# An antibody Fv against a DUF4258 protein

The starting design is an antibody Fv modelled against a DUF4258 domain-containing protein from Chloroflexota, with its heavy and light chains set side by side on a largely basic surface. All structures and binding effects described here come from computation, not experiment.

Target: MPYRVSNHAREEAQRRGIPMELIQQVMASPGQIVAAHRGRNAYQSKVEIDGALYLVRIIVELGDPTSIITVYRTSKIEKYWSSDE

Starting design: VH: EVKLEESGGGLVQPGGSMKLSCVASGFTSDDYYLNWVRQSPEKGLEWVAEIATEEDTIVTYYAESVKGRFTISSDKSKRSVYLQMNNLRAEDTGIYFCSLLVNDSNYWGQGTLVTVSS VL: QAVVTQESALTTSPGETVTLTCRSSTGAIIRKTEVNWVQEKPDHLFTGLIGGGGKRTPGVPARFSGSLIGDKAALTITGAQTDDEAIYFCALIFPTDTVFGGGTKLTVL

Numbering is sequential along each chain. Acidic heavy-chain residues face target Lys76 and Lys79, while the light-chain CDR3 follows the target from Arg38 to Arg40. Each candidate is compared with the working design, the best so far, and its substitutions are dropped unless stated otherwise.

## The central strand and its neighbours

The first candidate changes heavy-chain Tyr33 to Arg and light-chain Ile93 to Val; the originals rest against target His37 and Arg38, respectively. It ranks worse. Both replacements keep those partners, but heavy-chain Glu50 loses its hold on His37, possibly diverted by the new positive charge.

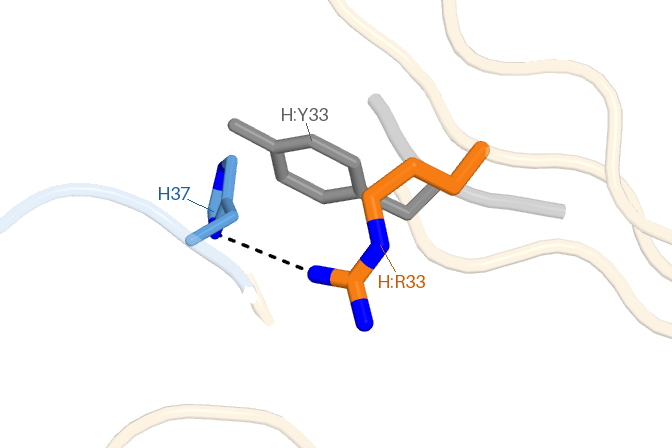
Heavy-chain Tyr33 to Arg beside target His37, with the old side chain gray, the new one orange and the target blue. Dashes in these pictures mark polar contacts in a single prediction; the text counts only contacts that most of the models share.

Light-chain Asp97 and Thr98 hydrogen-bond to target Arg38, the former through its backbone. With Asp97 to Glu and Thr98 to Ser, predicted binding is essentially unchanged. Both bonds survive, as might be expected when the backbone and a hydroxyl are preserved.

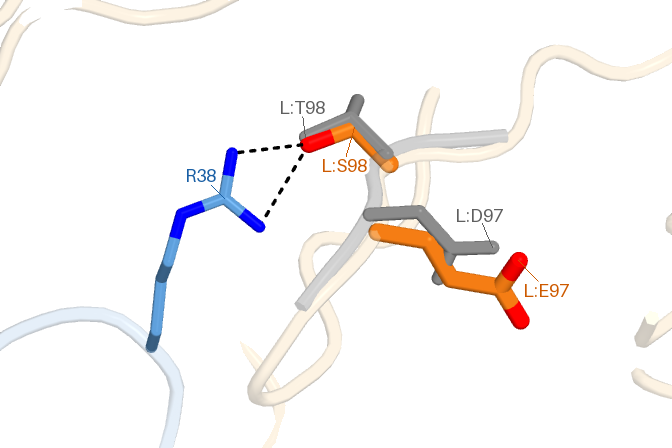
Light-chain Asp97 to Glu and Thr98 to Ser beside target Arg38.

Heavy-chain Thr57 hydrogen-bonds to target Arg16 and touches Thr70, while the backbone of light-chain Pro95 bonds to target Arg40. Changing Thr57 to Met and Pro95 to Tyr is predicted to improve binding, and both enter the working design. The methionine trades the Arg16 bond for contact with target Tyr72; the tyrosine keeps the backbone bond and covers Gly39, Arg40 and Glu61. Either could help by burying more surface.

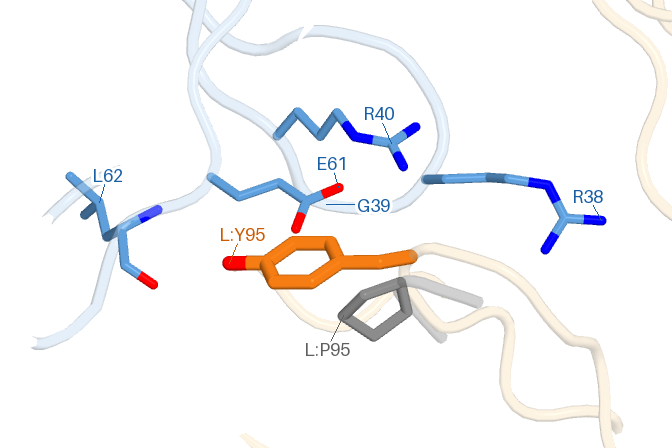
Light-chain Pro95 to Tyr with target Arg38, Gly39, Arg40, Glu61 and Leu62.

The next candidate pairs heavy-chain Tyr33 to Val, against target His37, with light-chain Phe94 to Leu, where the backbone bonds to target Arg38. It ranks about level. Both contacts persist, suggesting that neither needs an aromatic ring.

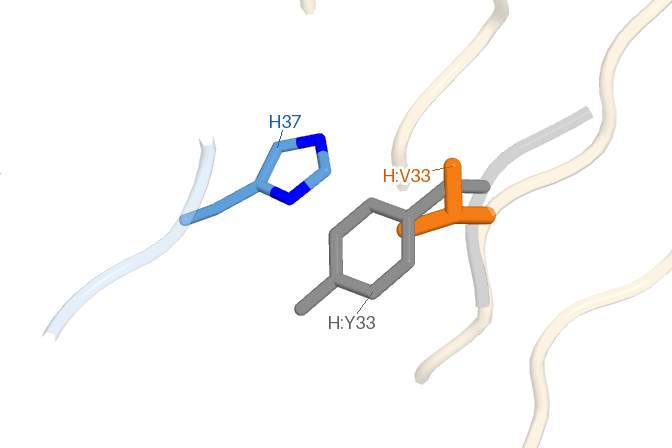
Heavy-chain Tyr33 to Val beside target His37.

Light-chain Glu34 only grazes target His37 and Arg38, whereas light-chain Tyr95 lies across Gly39, Arg40 and Glu61. After Glu34 to Val and Tyr95 to Arg, predicted affinity is lower. The valine remains peripheral, and the arginine forms a salt bridge with Glu61 but abandons Gly39 and Arg40. One ion pair may be poor compensation for that broad contact.

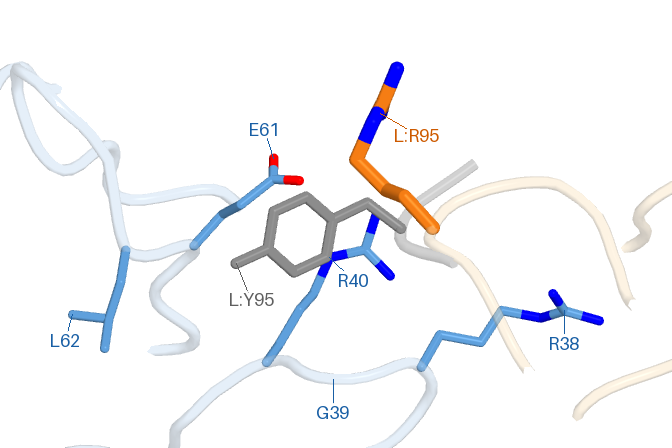
Light-chain Tyr95 to Arg with target Arg38, Gly39, Arg40, Glu61 and Leu62.

## The Lys79 helix and the basic surface

Heavy-chain Glu55 hydrogen-bonds to target Thr74 and Tyr80 and pairs with Lys79. Changing it to Pro, along with light-chain Phe94 to Trp at the backbone bond to target Arg38, leaves predicted binding about the same. The proline leans on Lys76 and Lys79, the tryptophan meets Gly39, and heavy-chain Asp56 picks up Tyr72 and Thr74. These contacts may offset the lost polar bonds.

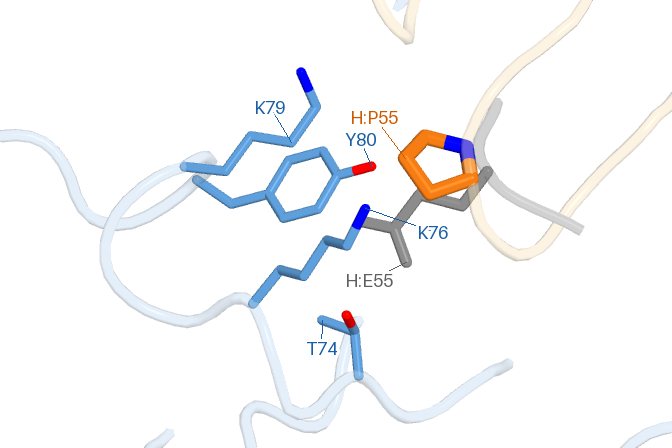
Heavy-chain Glu55 to Pro with target Thr74, Lys76, Lys79 and Tyr80.

Heavy-chain Asp31 to Glu lengthens a salt-bridge partner of target Lys79, and light-chain Thr98 to Arg replaces a hydrogen-bond partner of target Arg38. Together they are predicted to impair binding. The glutamate still pairs with Lys79, but the new arginine sits close to Arg38, making repulsion a plausible contributor.

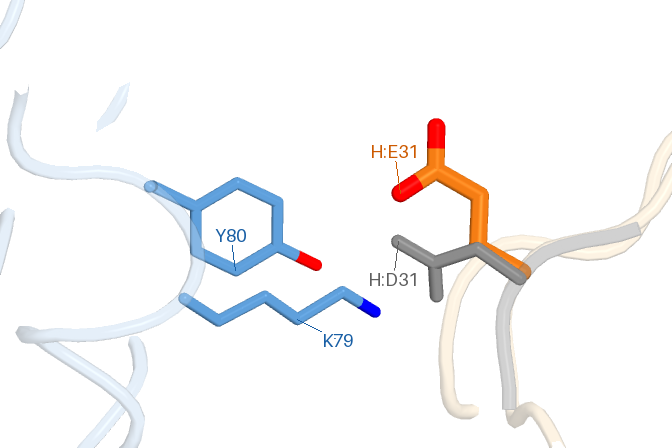
Heavy-chain Asp31 to Glu near target Lys79 and Tyr80.

Heavy-chain Glu54 lies loosely among target His37, Arg57, Tyr72 and Tyr80. A candidate combining Glu54 to Lys with light-chain Tyr95 to Phe, over target Gly39, Arg40 and Glu61, ranks far worse. The lysine brings positive charge up to Arg57, and the phenylalanine keeps Gly39 and the backbone bond but loses Glu61. Repulsion and the missing hydroxyl may both matter.

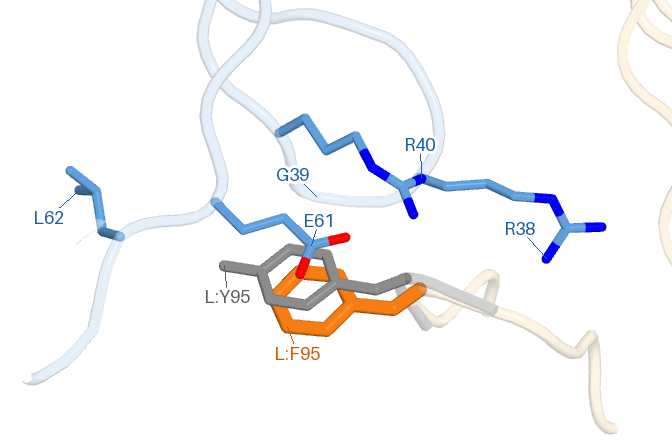
Light-chain Tyr95 to Phe with target Arg38, Gly39, Arg40, Glu61 and Leu62.

## Around His37 and Arg38

Heavy-chain Tyr33, against target His37, changes to Pro on its own. Predicted binding is sharply reduced. The proline still touches His37, but salt bridges from heavy-chain Asp30 to target Lys76 and heavy-chain Asp56 to target Arg16 disappear. Since valine appears tolerated here, backbone distortion is a likelier cause than loss of the ring.

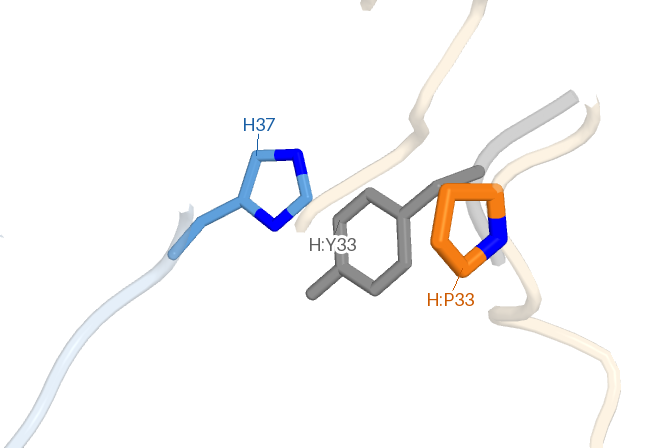
Heavy-chain Tyr33 to Pro beside target His37.

Heavy-chain Asn35 to Arg alters a residue at the fringe of target Arg38, and light-chain Tyr95 to Asn removes the ring over Gly39, Arg40 and Glu61. Predicted affinity is lower. The arginine finds no lasting partner, while the asparagine hydrogen-bonds to Arg40 and Glu61 but leaves Gly39. Reduced coverage or added positive charge could be responsible.

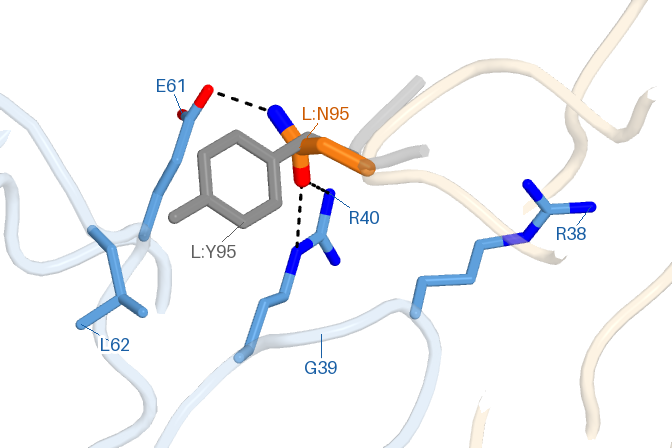
Light-chain Tyr95 to Asn with target Arg38, Gly39, Arg40, Glu61 and Leu62.

Heavy-chain Asp31 pairs with target Lys79, and heavy-chain Glu50 holds both His37 and Arg38. With Asp31 to Tyr and Glu50 to Asp, the candidate ranks far worse. It cannot be placed reliably on the target, so its contacts are unknown. Removing one charged anchor while shortening another may be too much.

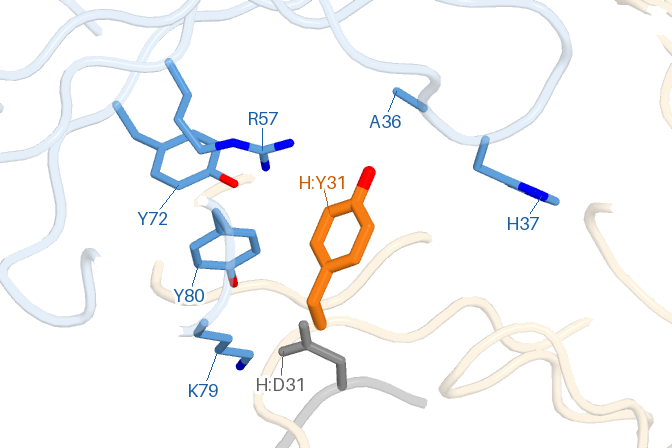
Heavy-chain Asp31 to Tyr with target Ala36, His37, Arg57, Tyr72, Lys79 and Tyr80.

Light-chain Thr96, which only brushes target Arg38 and Arg40, changes to Ile. Predicted binding holds steady. The isoleucine is just as marginal, apparently reaching no new partner.

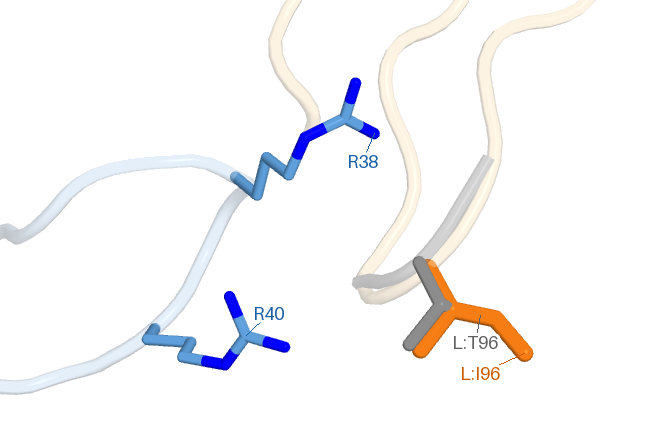
Light-chain Thr96 to Ile near target Arg38 and Arg40.

Heavy-chain Asp31 to Glu, at the salt bridge to target Lys79, now accompanies heavy-chain Ala52 to Leu, on the edge of target His37. The pair is predicted to impair binding severely. Glu31 keeps the bridge and Leu52 presses against His37, but heavy-chain Glu55 loses its bonds to Lys79 and Tyr80. The leucine may crowd the site, though Glu31, present in both this and an earlier poorer candidate, is also suspect.

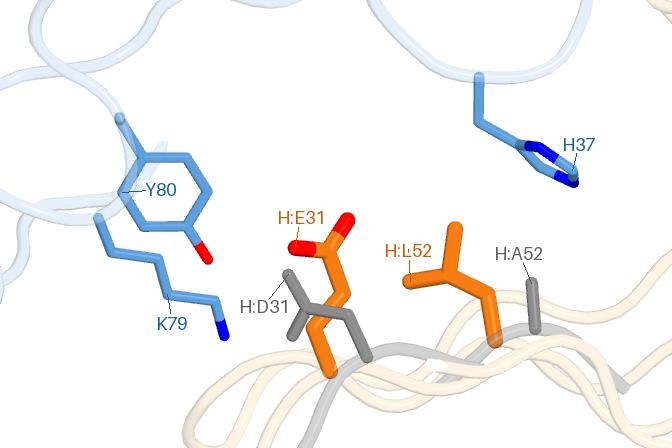
Heavy-chain Asp31 to Glu and Ala52 to Leu with target His37, Lys79 and Tyr80.

Heavy-chain Glu50 to Pro and Asp56 to Thr remove the acids that engage target His37 and Arg38, and target Arg16, respectively. Predicted affinity is much lower. No dependable binding arrangement emerges; lost charge pairing and strain from the proline are both possible causes.

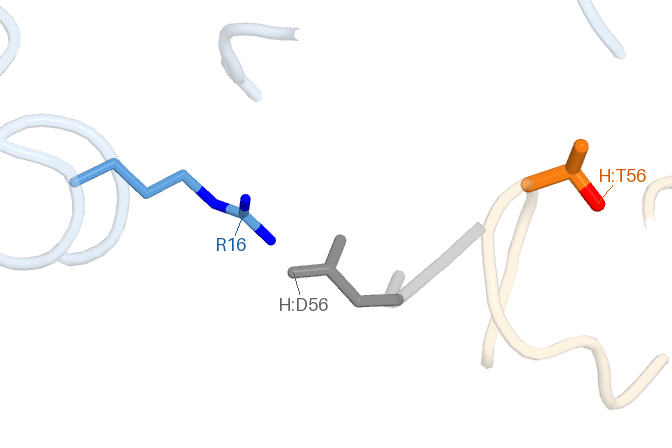
Heavy-chain Asp56 to Thr near target Arg16, with the variant laid onto the working design's pose.

## The flanks and the heavy-chain loops

Light-chain Thr96, at the margin of target Arg38 and Arg40, changes to Tyr. This candidate ranks better and becomes the working design. The tyrosine lies against target Glu61 and hydrogen-bonds to it, probably because it offers the reach and hydroxyl that isoleucine lacks.

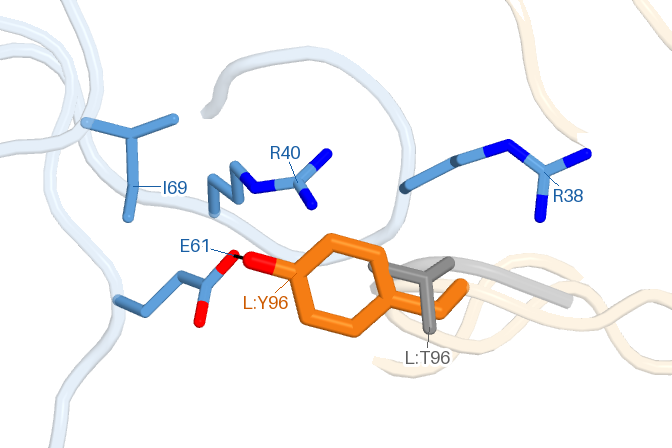
Light-chain Thr96 to Tyr with target Arg38, Arg40, Glu61 and Ile69.

Heavy-chain Glu55, the partner of target Thr74, Lys79 and Tyr80, shrinks to Ser. Predicted binding is reduced. The serine only skims Lys76 and Tyr80. Given the neutral result with proline, the likely problem is contact lost without replacement, more than charge alone.

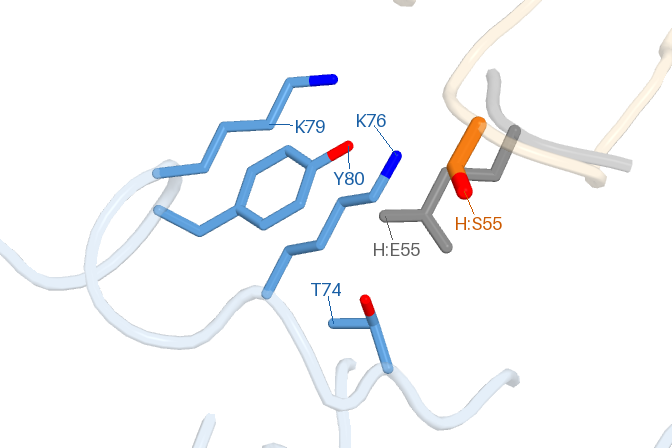
Heavy-chain Glu55 to Ser with target Thr74, Lys76, Lys79 and Tyr80.

Heavy-chain Ala52 to Ser sits at the edge of target His37, and heavy-chain Leu101 to Phe alters a CDR3 residue with no persistent target contact. Predicted binding is improved, and both substitutions are kept. Neither gains a firm contact, although heavy-chain Asp31 now reaches target Lys76 and heavy-chain Glu54 bonds to Tyr80. The effect may be indirect; the contacts do not explain it.

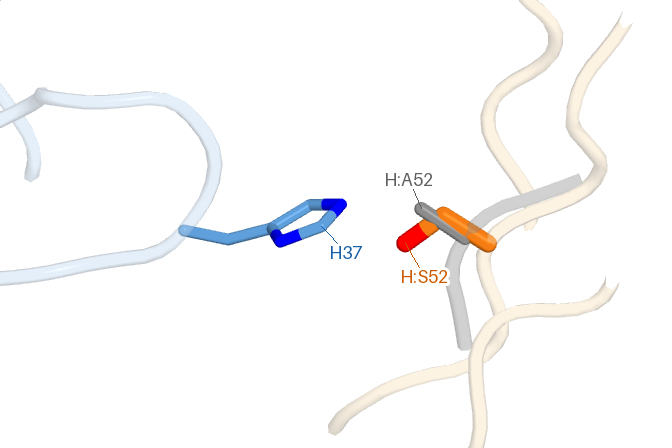
Heavy-chain Ala52 to Ser beside target His37.

## What the target asks of a binder

The best design carries heavy-chain Ser52, Met57 and Phe101 with light-chain Tyr95 and Tyr96. It ranks far better than the start, with a confidently predicted interface.

Final design: VH: EVKLEESGGGLVQPGGSMKLSCVASGFTSDDYYLNWVRQSPEKGLEWVAEISTEEDMIVTYYAESVKGRFTISSDKSKRSVYLQMNNLRAEDTGIYFCSLFVNDSNYWGQGTLVTVSS VL: QAVVTQESALTTSPGETVTLTCRSSTGAIIRKTEVNWVQEKPDHLFTGLIGGGGKRTPGVPARFSGSLIGDKAALTITGAQTDDEAIYFCALIFYYDTVFGGGTKLTVL

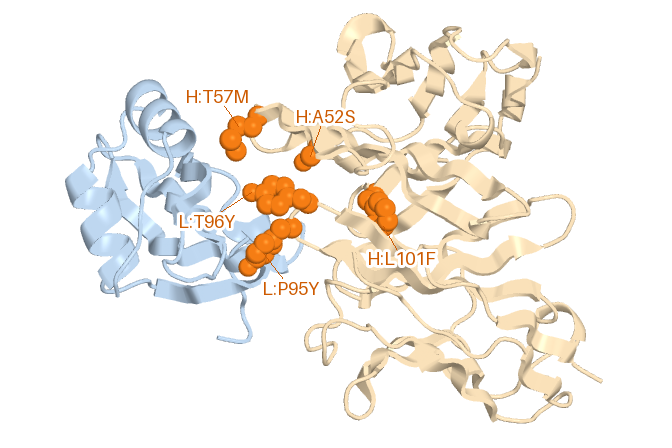
The final complex, with the target pale blue, the binder pale orange and side chains that differ from the start as orange spheres.

The predictions favor acidic heavy-chain residues facing the target's basic groups: Glu50 at His37 and Arg38, Asp31 at Lys76 and Lys79, and Glu55 spanning Thr74, Lys76 and Tyr80. Beside His37, they favor an uncharged residue such as Tyr or Val at heavy-chain 33 and a small one at 52. Heavy-chain Met57 offers a nonpolar surface to target Thr70 and Tyr72.

In the light chain, they favor a CDR3 backbone that bonds to target Arg38 and Arg40, a hydroxyl at 98, and tyrosines at 95 and 96 reaching target Glu61. Of these, only Tyr96 is shown to help on its own.

The clearest things to avoid are Pro at heavy-chain 33 and Ser at heavy-chain 55. Paired substitutions also argue, less directly, against new positive charge near target Arg38 or Arg57, bulk at heavy-chain 52, and replacing heavy-chain Asp31, heavy-chain Glu50 or light-chain Tyr95.